Student: The surface this antibody Fv covers takes in a short loop, the last helix and the tail of its target, an AlpA family phage regulatory protein from Gammaproteobacteria.

The target is: MSDTAKRAIPETGFLRLTDVLQFIPISRSTWWLWVANGKAPAPIKLGPKTTAWKAEEISAFIEELSNRGKL

The starting binder is: VH: QVQLQESGPGLVAPSQSLSITCTVSGFSLTKYIINWVRQPPGKGLEWLGMIWRYGGADYNSALKSRLSISKDNSKSQVFLKMNSLHTDDTARYYCARYDKRGFGYWGQGTTLTVSS VL: DIVLTQSPASLSASVGETVTITCRASGNIDGYLAWYQQKQGKSPQLLVYSASNLEDGVPSRFSGSGSGTQYSLKINSLQPEDFGSYYCQHHHGDIATFGGGTKLEIK

This is the structural model for those sequences.
């Protein structure tokens, strides 16, 4: 499981939730709680059943978490 | 140039509500966290709360029941609302941008006096 | 909640002296500590972040140090413009807190 994880976040493009959680190792429920409370980036709907995040927004969020000391 | 400027009513009666506005320029509220800090006359700094880039807020636990922080990204404005004012709420109120793990940019502050 | 205790509360010193202000945290804060200077009638200004990193434009006579629960701000060779109040600040997670402040006055 962990050996297949990509170690670097792409500079551009879109990430599905599974990809986001490989870079931000929290539960799905915790992630959605953060989104609902305005404490993590809101998703973009690429289609009716396709939810994603911009890679650069996830990179910026990871940097923010490091700088805020939330981790 | 990064600038923050607070504006508020100046004088308010006890038990009333306060709204202070922080107007920012030189940066986007979608990219930075804004904090509120107050300082009673002759006293130290007290953190009130913050608003995350994504619109959520966190508050000083002692004041949480009376505080609300919100923003309008398109107007570059952050709002501090405080209910049930006491004379102890008399202070200078600052907004500050979180930067480099600290508050790197501050407004000049606006004075609130709570008096009958 | 973390409580920050600054000492001394006030300090008198002469130009040219070296002074040290301390900030003790009620629990480990892992270097998430900043120092601010506030001159009379002015807004606070960030001096040091992450315990020891000097903010751009701050003179090198200022330095921060410490770890765990004990932190210090040192001002070498005081200048007239250094007199004012100093605050330590901790922020971690979704809260922040300030120390009680230290007033530095000219002797």
């Amino acid at each position: 499981m962990s050996d297949t994880a990509k170690r670097a976040i792409p500079e551009t493009g879109f990430l599905r939730l599974t990809d986001v959680l490989q870079f931000i190792p929290i539960s799905r429920s915790t992630w959605w709680l953060w989104v609902a409370n305005g404490k993590a980036p809101a998703p973009i709907k690429l289609g009716p059943k396709t939810t994603a995040w911009k890679a650069e927004e996830i990179s910026a969020f990871i940097e923010e978490l490091s700088n805020r000391g939330k981790l | 140039q990064v600038q923050l400027q607070e504006s508020g009513p100046g004088l308010v009666a006890p038990s009333q509500s306060l709204s202070i506005t922080c107007t920012v320029s030189g940066f986007s509220l979608t990219k930075y966290i804004i904090n509120w800090v107050r300082q009673p006359p002759g006293k130290g700094l007290e953190w009130l709360g913050m608003i995350w880039r994504y619109g959520g807020a966190d508050y000083n636990s002692a004041l949480k029941s009376r505080l609300s922080i919100s923003k309008d990204n398109s107007k570059s404005q952050v709002f501090l609302k405080m209910n049930s004012l006491h004379t102890d709420d008399t202070a200078r109120y600052y907004c500050a941008r979180y930067d480099k793990r600290g508050f790197g940019y501050w407004g000049q502050g606006t004075t609130l006096t709570v008096s009958s | 909640d973390i409580v920050l205790t600054q000492s001394p509360a006030s300090l008198s010193a002469s130009v040219g002296e070296t002074v040290t202000i301390t900030c003790r945290a009620s629990g480990n804060i892992d270097g998430y500590l900043a120092w601010y200077q506030q001159k009379q009638g002015k807004s606070p200004q960030l001096l040091v972040y992450s315990a020891s990193n000097l903010e751009d434009g701050v003179p090198s006579r200022f330095s921060g140090s410490g770890s765990g629960t004990q932190y210090s701000l040192k001002i070498n060779s005081l200048q007239p413009e250094d007199f004012g109040s100093y605050y330590c600040q901790h922020h971690h997670g979704d809260i922040a807190t300030f120390g009680g402040g230290t007033k530095l006055e000219i002797k």

Tutor: All the structures and outcomes we discuss are computed predictions, not measurements. Numbering runs sequentially along each chain, not by an antibody scheme. Let's call binder residues heavy or light; the others belong to the target.

Student: The first trial is heavy Y98H. The tyrosine rests against target N67 and R68 and hydrogen-bonds to their backbone. Where does the variant stand against the reference, our best design so far?

Tutor: About level with it in predicted binding, so we keep the starting design. Histidine makes no lasting contact, which suggests the tyrosine's hydrogen bonds bring little net benefit.

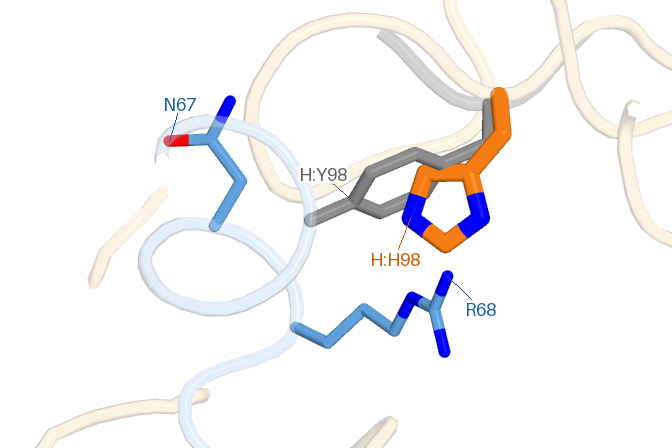
Heavy Y98H beside target N67 and R68, with the old side chain gray, the new one orange and target residues blue. In every panel, a dashed line is a polar contact in that particular model; some don't hold up in repeat predictions, and the text doesn't count them.

Student: Next come heavy Y54I and heavy D58E. The tyrosine covers the target's G38 to P41 loop and F61, and the aspartate forms a salt bridge with K39. Is affinity gained or lost?

Tutor: It is predicted to lose affinity. Isoleucine reaches only G38 and P41, and glutamate fails to hold the salt bridge. Either loss could be responsible.

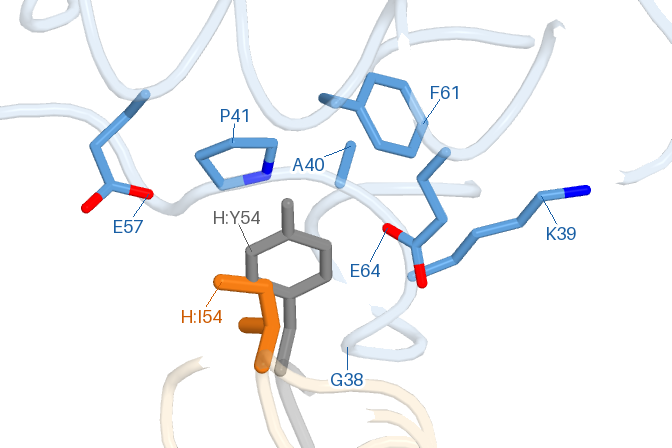
Heavy Y54I by the target's G38 to P41 loop and F61.

Student: Take heavy Y54R, at that same loop, with light I95T, where isoleucine has no stable contact. Does the pair help or harm?

Tutor: It helps predicted binding and becomes the reference. Arginine lies against A40 and P41, hydrogen-bonds to the K39 backbone and pairs with acidic E57 and E64. The backbone of light T95 bonds to R68, while heavy W52 picks up L71 and light Y32 picks up S66 and N67. Both edits may contribute.

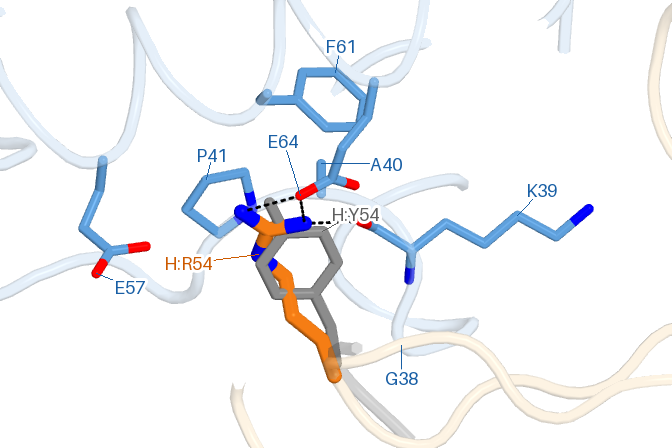
Heavy Y54R among target K39, A40, P41, E57 and E64.

Student: Heavy Y98 now hydrogen-bonds to the backbone of N67. Does the Fv bind better with heavy Y98F?

Tutor: Yes, the model favors it, and it is carried forward. Phenylalanine sits against N67 and R68. Since histidine makes no lasting contact here, I infer that a nonpolar ring serves better than a polar group, which must shed water to be buried.

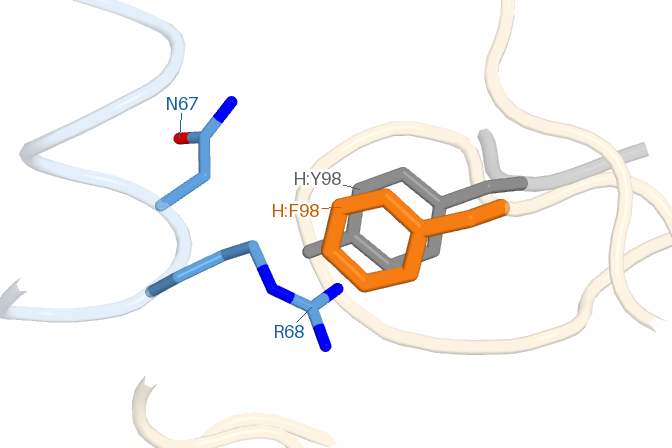
Heavy Y98F next to target N67 and R68.

Student: Light H92 bonds to the backbone of R68 and touches G69 and K70; light T95 bonds to R68 through its own backbone. Do light H92W and light T95L impair binding?

Tutor: Yes, predicted binding is impaired. Leucine keeps the backbone bond, but tryptophan touches only G69. Losing histidine's contacts may be the cost, though the edits aren't separated.

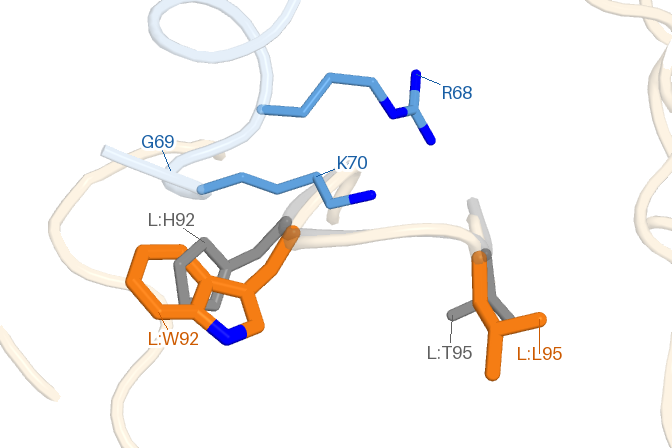
Light H92W and light T95L with target R68, G69 and K70.

Student: Now heavy R54W with light D94N. The arginine holds the target loop, E57 and E64, and the aspartate leans on L71. Is this an improvement?

Tutor: Yes, a predicted improvement, and the new reference. Tryptophan spreads over K39, A40, P41, A60, F61 and E64, and hydrogen-bonds to E57. Heavy R53 switches its salt bridge from E64 to E57, while light N94 only grazes K39, R68 and L71. A broad ring plausibly suits this partly nonpolar patch, although the light edit may share the credit.

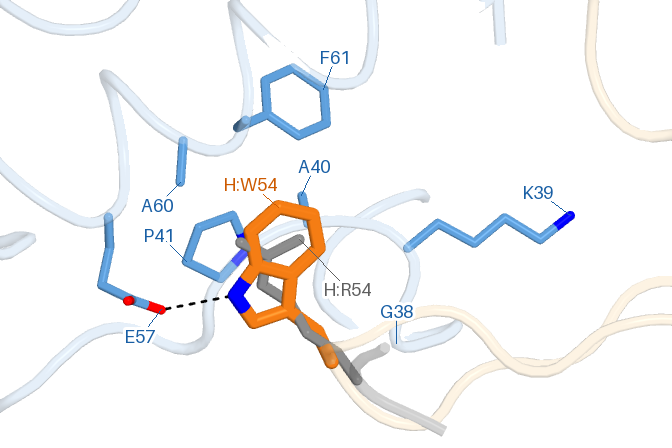
Heavy R54W against target K39, A40, P41, E57, A60 and F61.

Student: Heavy G55 just brushes target G38. Where does heavy G55S stand?

Tutor: Roughly level in the predictions, so the reference stays. Serine also just brushes G38, apparently finding room but nothing to gain.

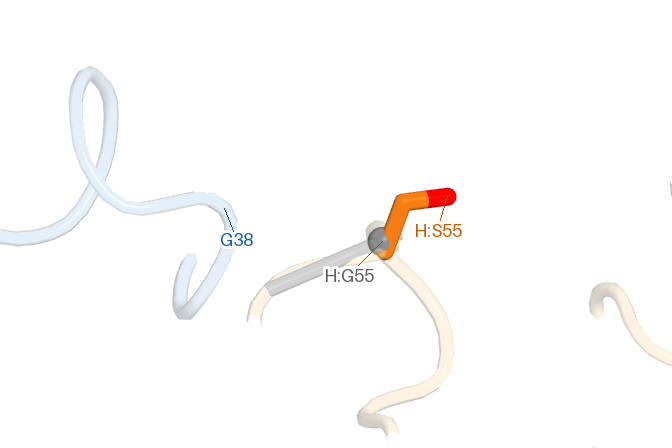
Heavy G55S near target G38.

Student: Its neighbor, heavy G56, makes a backbone-to-backbone hydrogen bond with G38. Does heavy G56D gain or lose affinity?

Tutor: It loses a great deal of predicted affinity. The model cannot place the binder reliably, so there are no new contacts to interpret. Perhaps this close approach needs glycine's small size or backbone freedom, or cannot accommodate a charge.

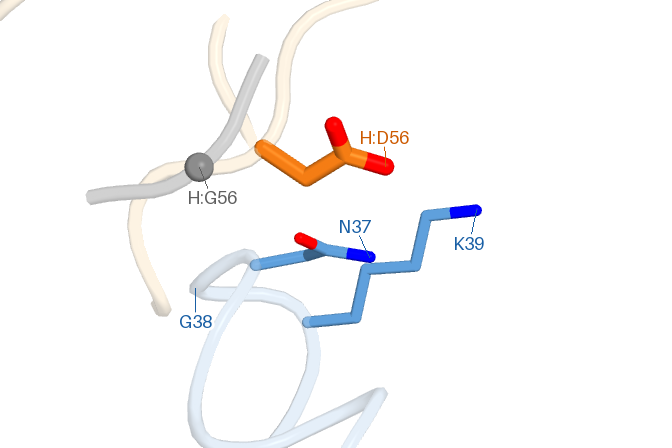
Heavy G56D beside target N37, G38 and K39.

Student: What about heavy W54R with light Y32E? The tryptophan spans loop and helix; the tyrosine lies along N67, R68 and G69 and bonds to the backbone of S66 and G69. Help or harm?

Tutor: The computed harm is large, with no trustworthy bound arrangement. Both edits remove aromatic surface. An earlier reference has arginine at heavy 54, so I suspect light Y32E adds to the damage, but it isn't tested alone.

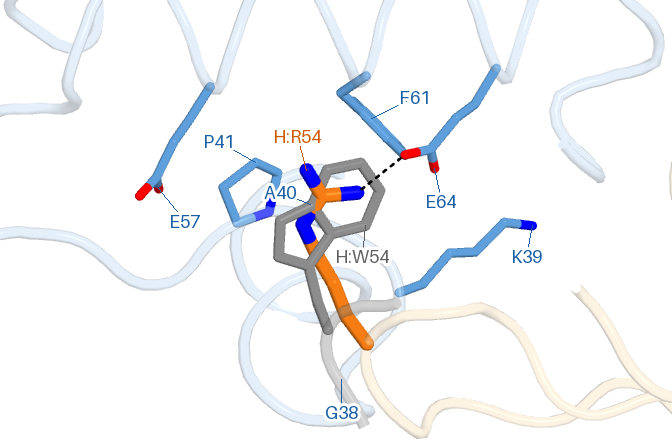
Heavy W54R with the target's G38 to P41 loop, E57, F61 and E64.

Student: Heavy I33 scarcely reaches E64, and light A96 scarcely reaches R68. Is binding better with heavy I33R and light A96W?

Tutor: No, it is predicted to be far worse. The arginine forms a salt bridge with E64 but also sits near the positive R68, and the tryptophan finds no steady partner. Heavy M50 loses R68, and heavy F98 loses N67. Charge repulsion, added bulk or both may unsettle the site.

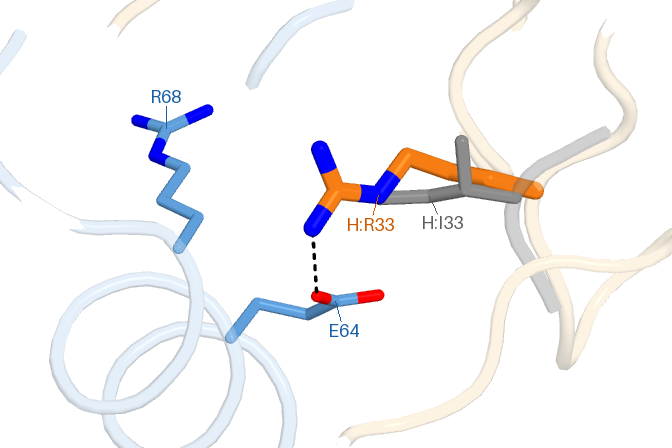
Heavy I33R with target E64 and R68.

Student: Heavy G56K and light Y32P replace the glycine bonded to G38 and the tyrosine lying along S66 to G69. Do they impair binding?

Tutor: Yes, severely in the model, which settles on no reliable complex. Lysine may crowd the target loop, and proline offers neither an aromatic ring nor a hydroxyl. We can't divide the blame.

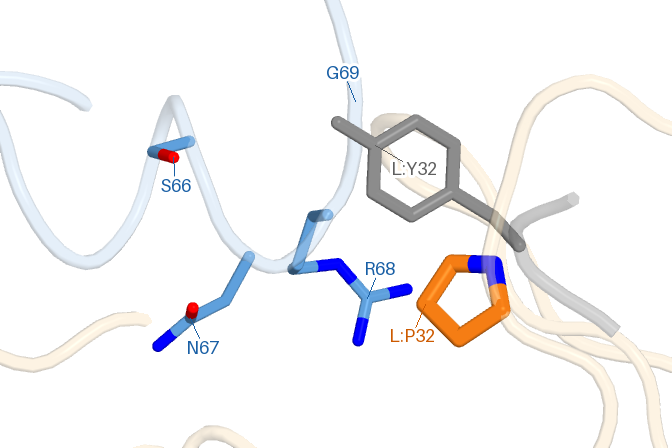
Light Y32P alongside target S66, N67, R68 and G69.

Student: Heavy W54Y alone replaces the ring that covers loop and helix and bonds to E57. Is that an improvement?

Tutor: No, it's a predicted step backward. Tyrosine covers G38 to P41 and F61 but misses A60, E64 and the E57 hydrogen bond. Tryptophan's greater reach and its ring NH probably account for the difference.

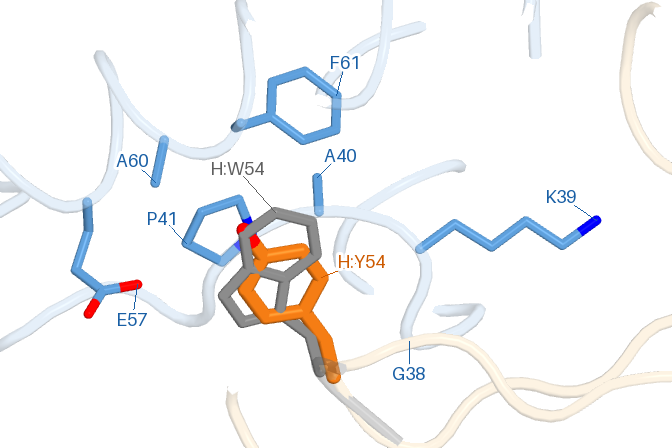
Heavy W54Y by the target's G38 to P41 loop, E57, A60 and F61.

Student: Light G93 holds R68 through backbone hydrogen bonds, and light N94 skims K39, R68 and L71. Where do light G93F and light N94D leave us?

Tutor: Behind the reference in predicted binding. Phenylalanine reaches target W34, L65 and L71, with its backbone bonding to R68 and G69; aspartate skims K39 and R68. Meanwhile heavy W54 loses E64, and light Y32 loses its bond to G69. The ring may shift the fit, but the contacts don't clearly explain the result.

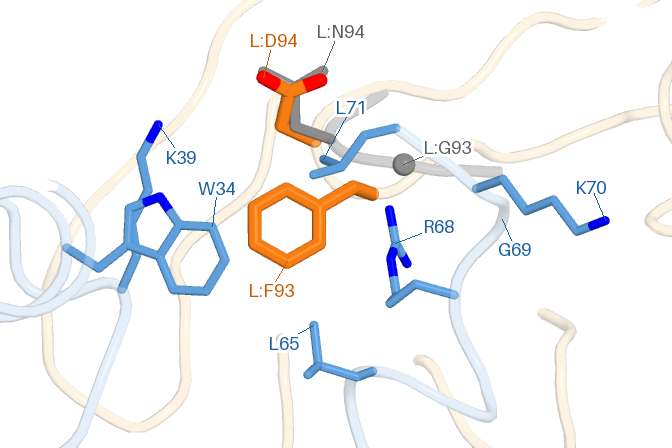
Light G93F and light N94D among target W34, K39, L65, R68, G69 and L71.

Student: Heavy W54G takes away the side chain lying across P41, F61 and their neighbors. Does affinity rise or fall?

Tutor: Predicted affinity falls steeply. Glycine makes just a backbone bond with G38, and heavy R53 loses its salt bridge to E57. Heavy T30 and heavy K31 find new contacts, but these apparently cannot replace the ring's packing.

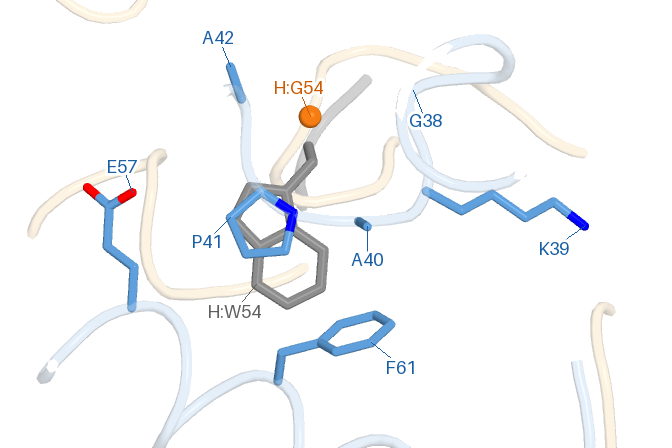
Heavy W54G beside target G38 to A42, E57 and F61.

Student: Heavy F98 rests on N67. Tell me plainly whether heavy F98P helps or harms.

Tutor: It greatly harms modelled binding. Proline has no lasting contact, and heavy K100 and light Y32 both come off N67. Histidine also lacks contact here, yet costs little in the starting design, so proline probably does something more, such as distorting the binder's loop.

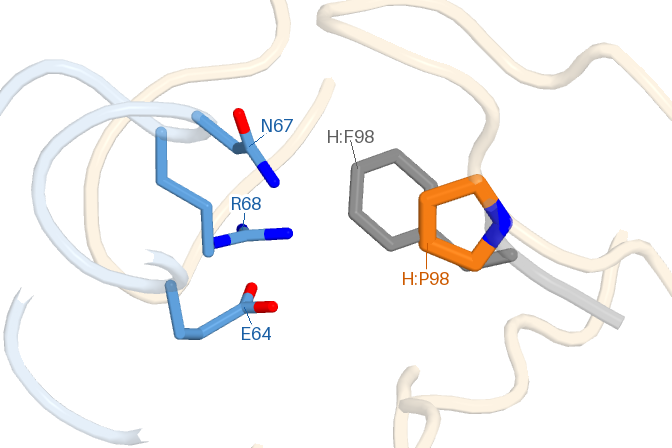
Heavy F98P near target E64, N67 and R68.

Student: Light H92 now touches K70, and light T95 still bonds to R68. Does the Fv bind better with light H92T and light T95E?

Tutor: No, the prediction is far worse. Threonine only grazes R68 and K70, and glutamate loses the R68 bond. Light Y32 and light H91 also lose their hydrogen bonds to the target backbone. Despite some new packing on R68, the pair seems to disturb the light chain's hydrogen-bond network.

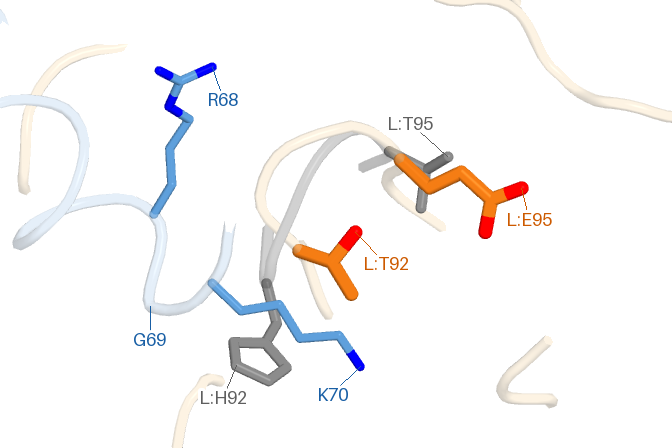
Light H92T and light T95E with target R68, G69 and K70.

Student: Which design comes out best overall?

Tutor: The reference from the sixth trial. It differs from the start by heavy Y54W, heavy Y98F, light D94N and light I95T, and is predicted to bind far better, with a confidently modelled interface.

Its sequence is: VH: QVQLQESGPGLVAPSQSLSITCTVSGFSLTKYIINWVRQPPGKGLEWLGMIWRWGGADYNSALKSRLSISKDNSKSQVFLKMNSLHTDDTARYYCARFDKRGFGYWGQGTTLTVSS VL: DIVLTQSPASLSASVGETVTITCRASGNIDGYLAWYQQKQGKSPQLLVYSASNLEDGVPSRFSGSGSGTQYSLKINSLQPEDFGSYYCQHHHGNTATFGGGTKLEIK

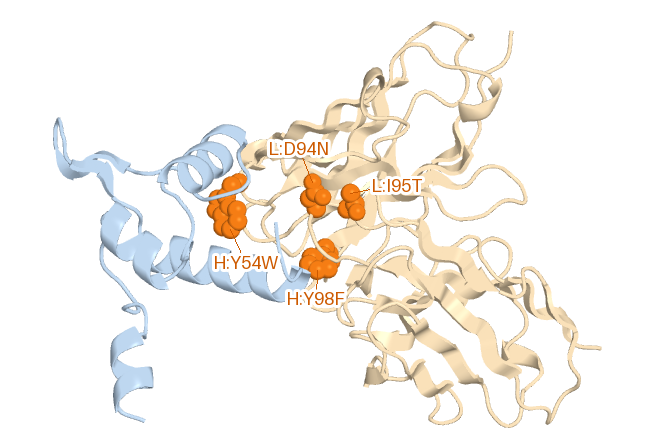
The whole final complex, with the target pale blue, the binder pale orange and side chains that differ from the start as orange spheres.

Student: So what does this target want from a binder?

Tutor: The predictions favor a large aromatic at heavy 54, best of all tryptophan, spanning the target loop and helix and bonding to E57. They favor glycine at heavy 56, against G38, and phenylalanine at heavy 98, against N67. Around these, the best design keeps salt bridges from heavy R53 to E57, heavy D58 to K39 and heavy K100 to E63.

Toward the tail, heavy M50 and heavy W52 press on R68 while the backbones of light G93 and light T95 hydrogen-bond to it. Tyrosine at light 32 and histidines at light 91 and 92 line S66 to K70. These preferences are less certain, resting on paired edits or on contacts alone.

The predictions argue against shrinking heavy 54, putting a charged side chain at heavy 56 or placing proline at heavy 98. More tentatively, they discourage extra bulk or charge around target R68, even when it brings a new contact.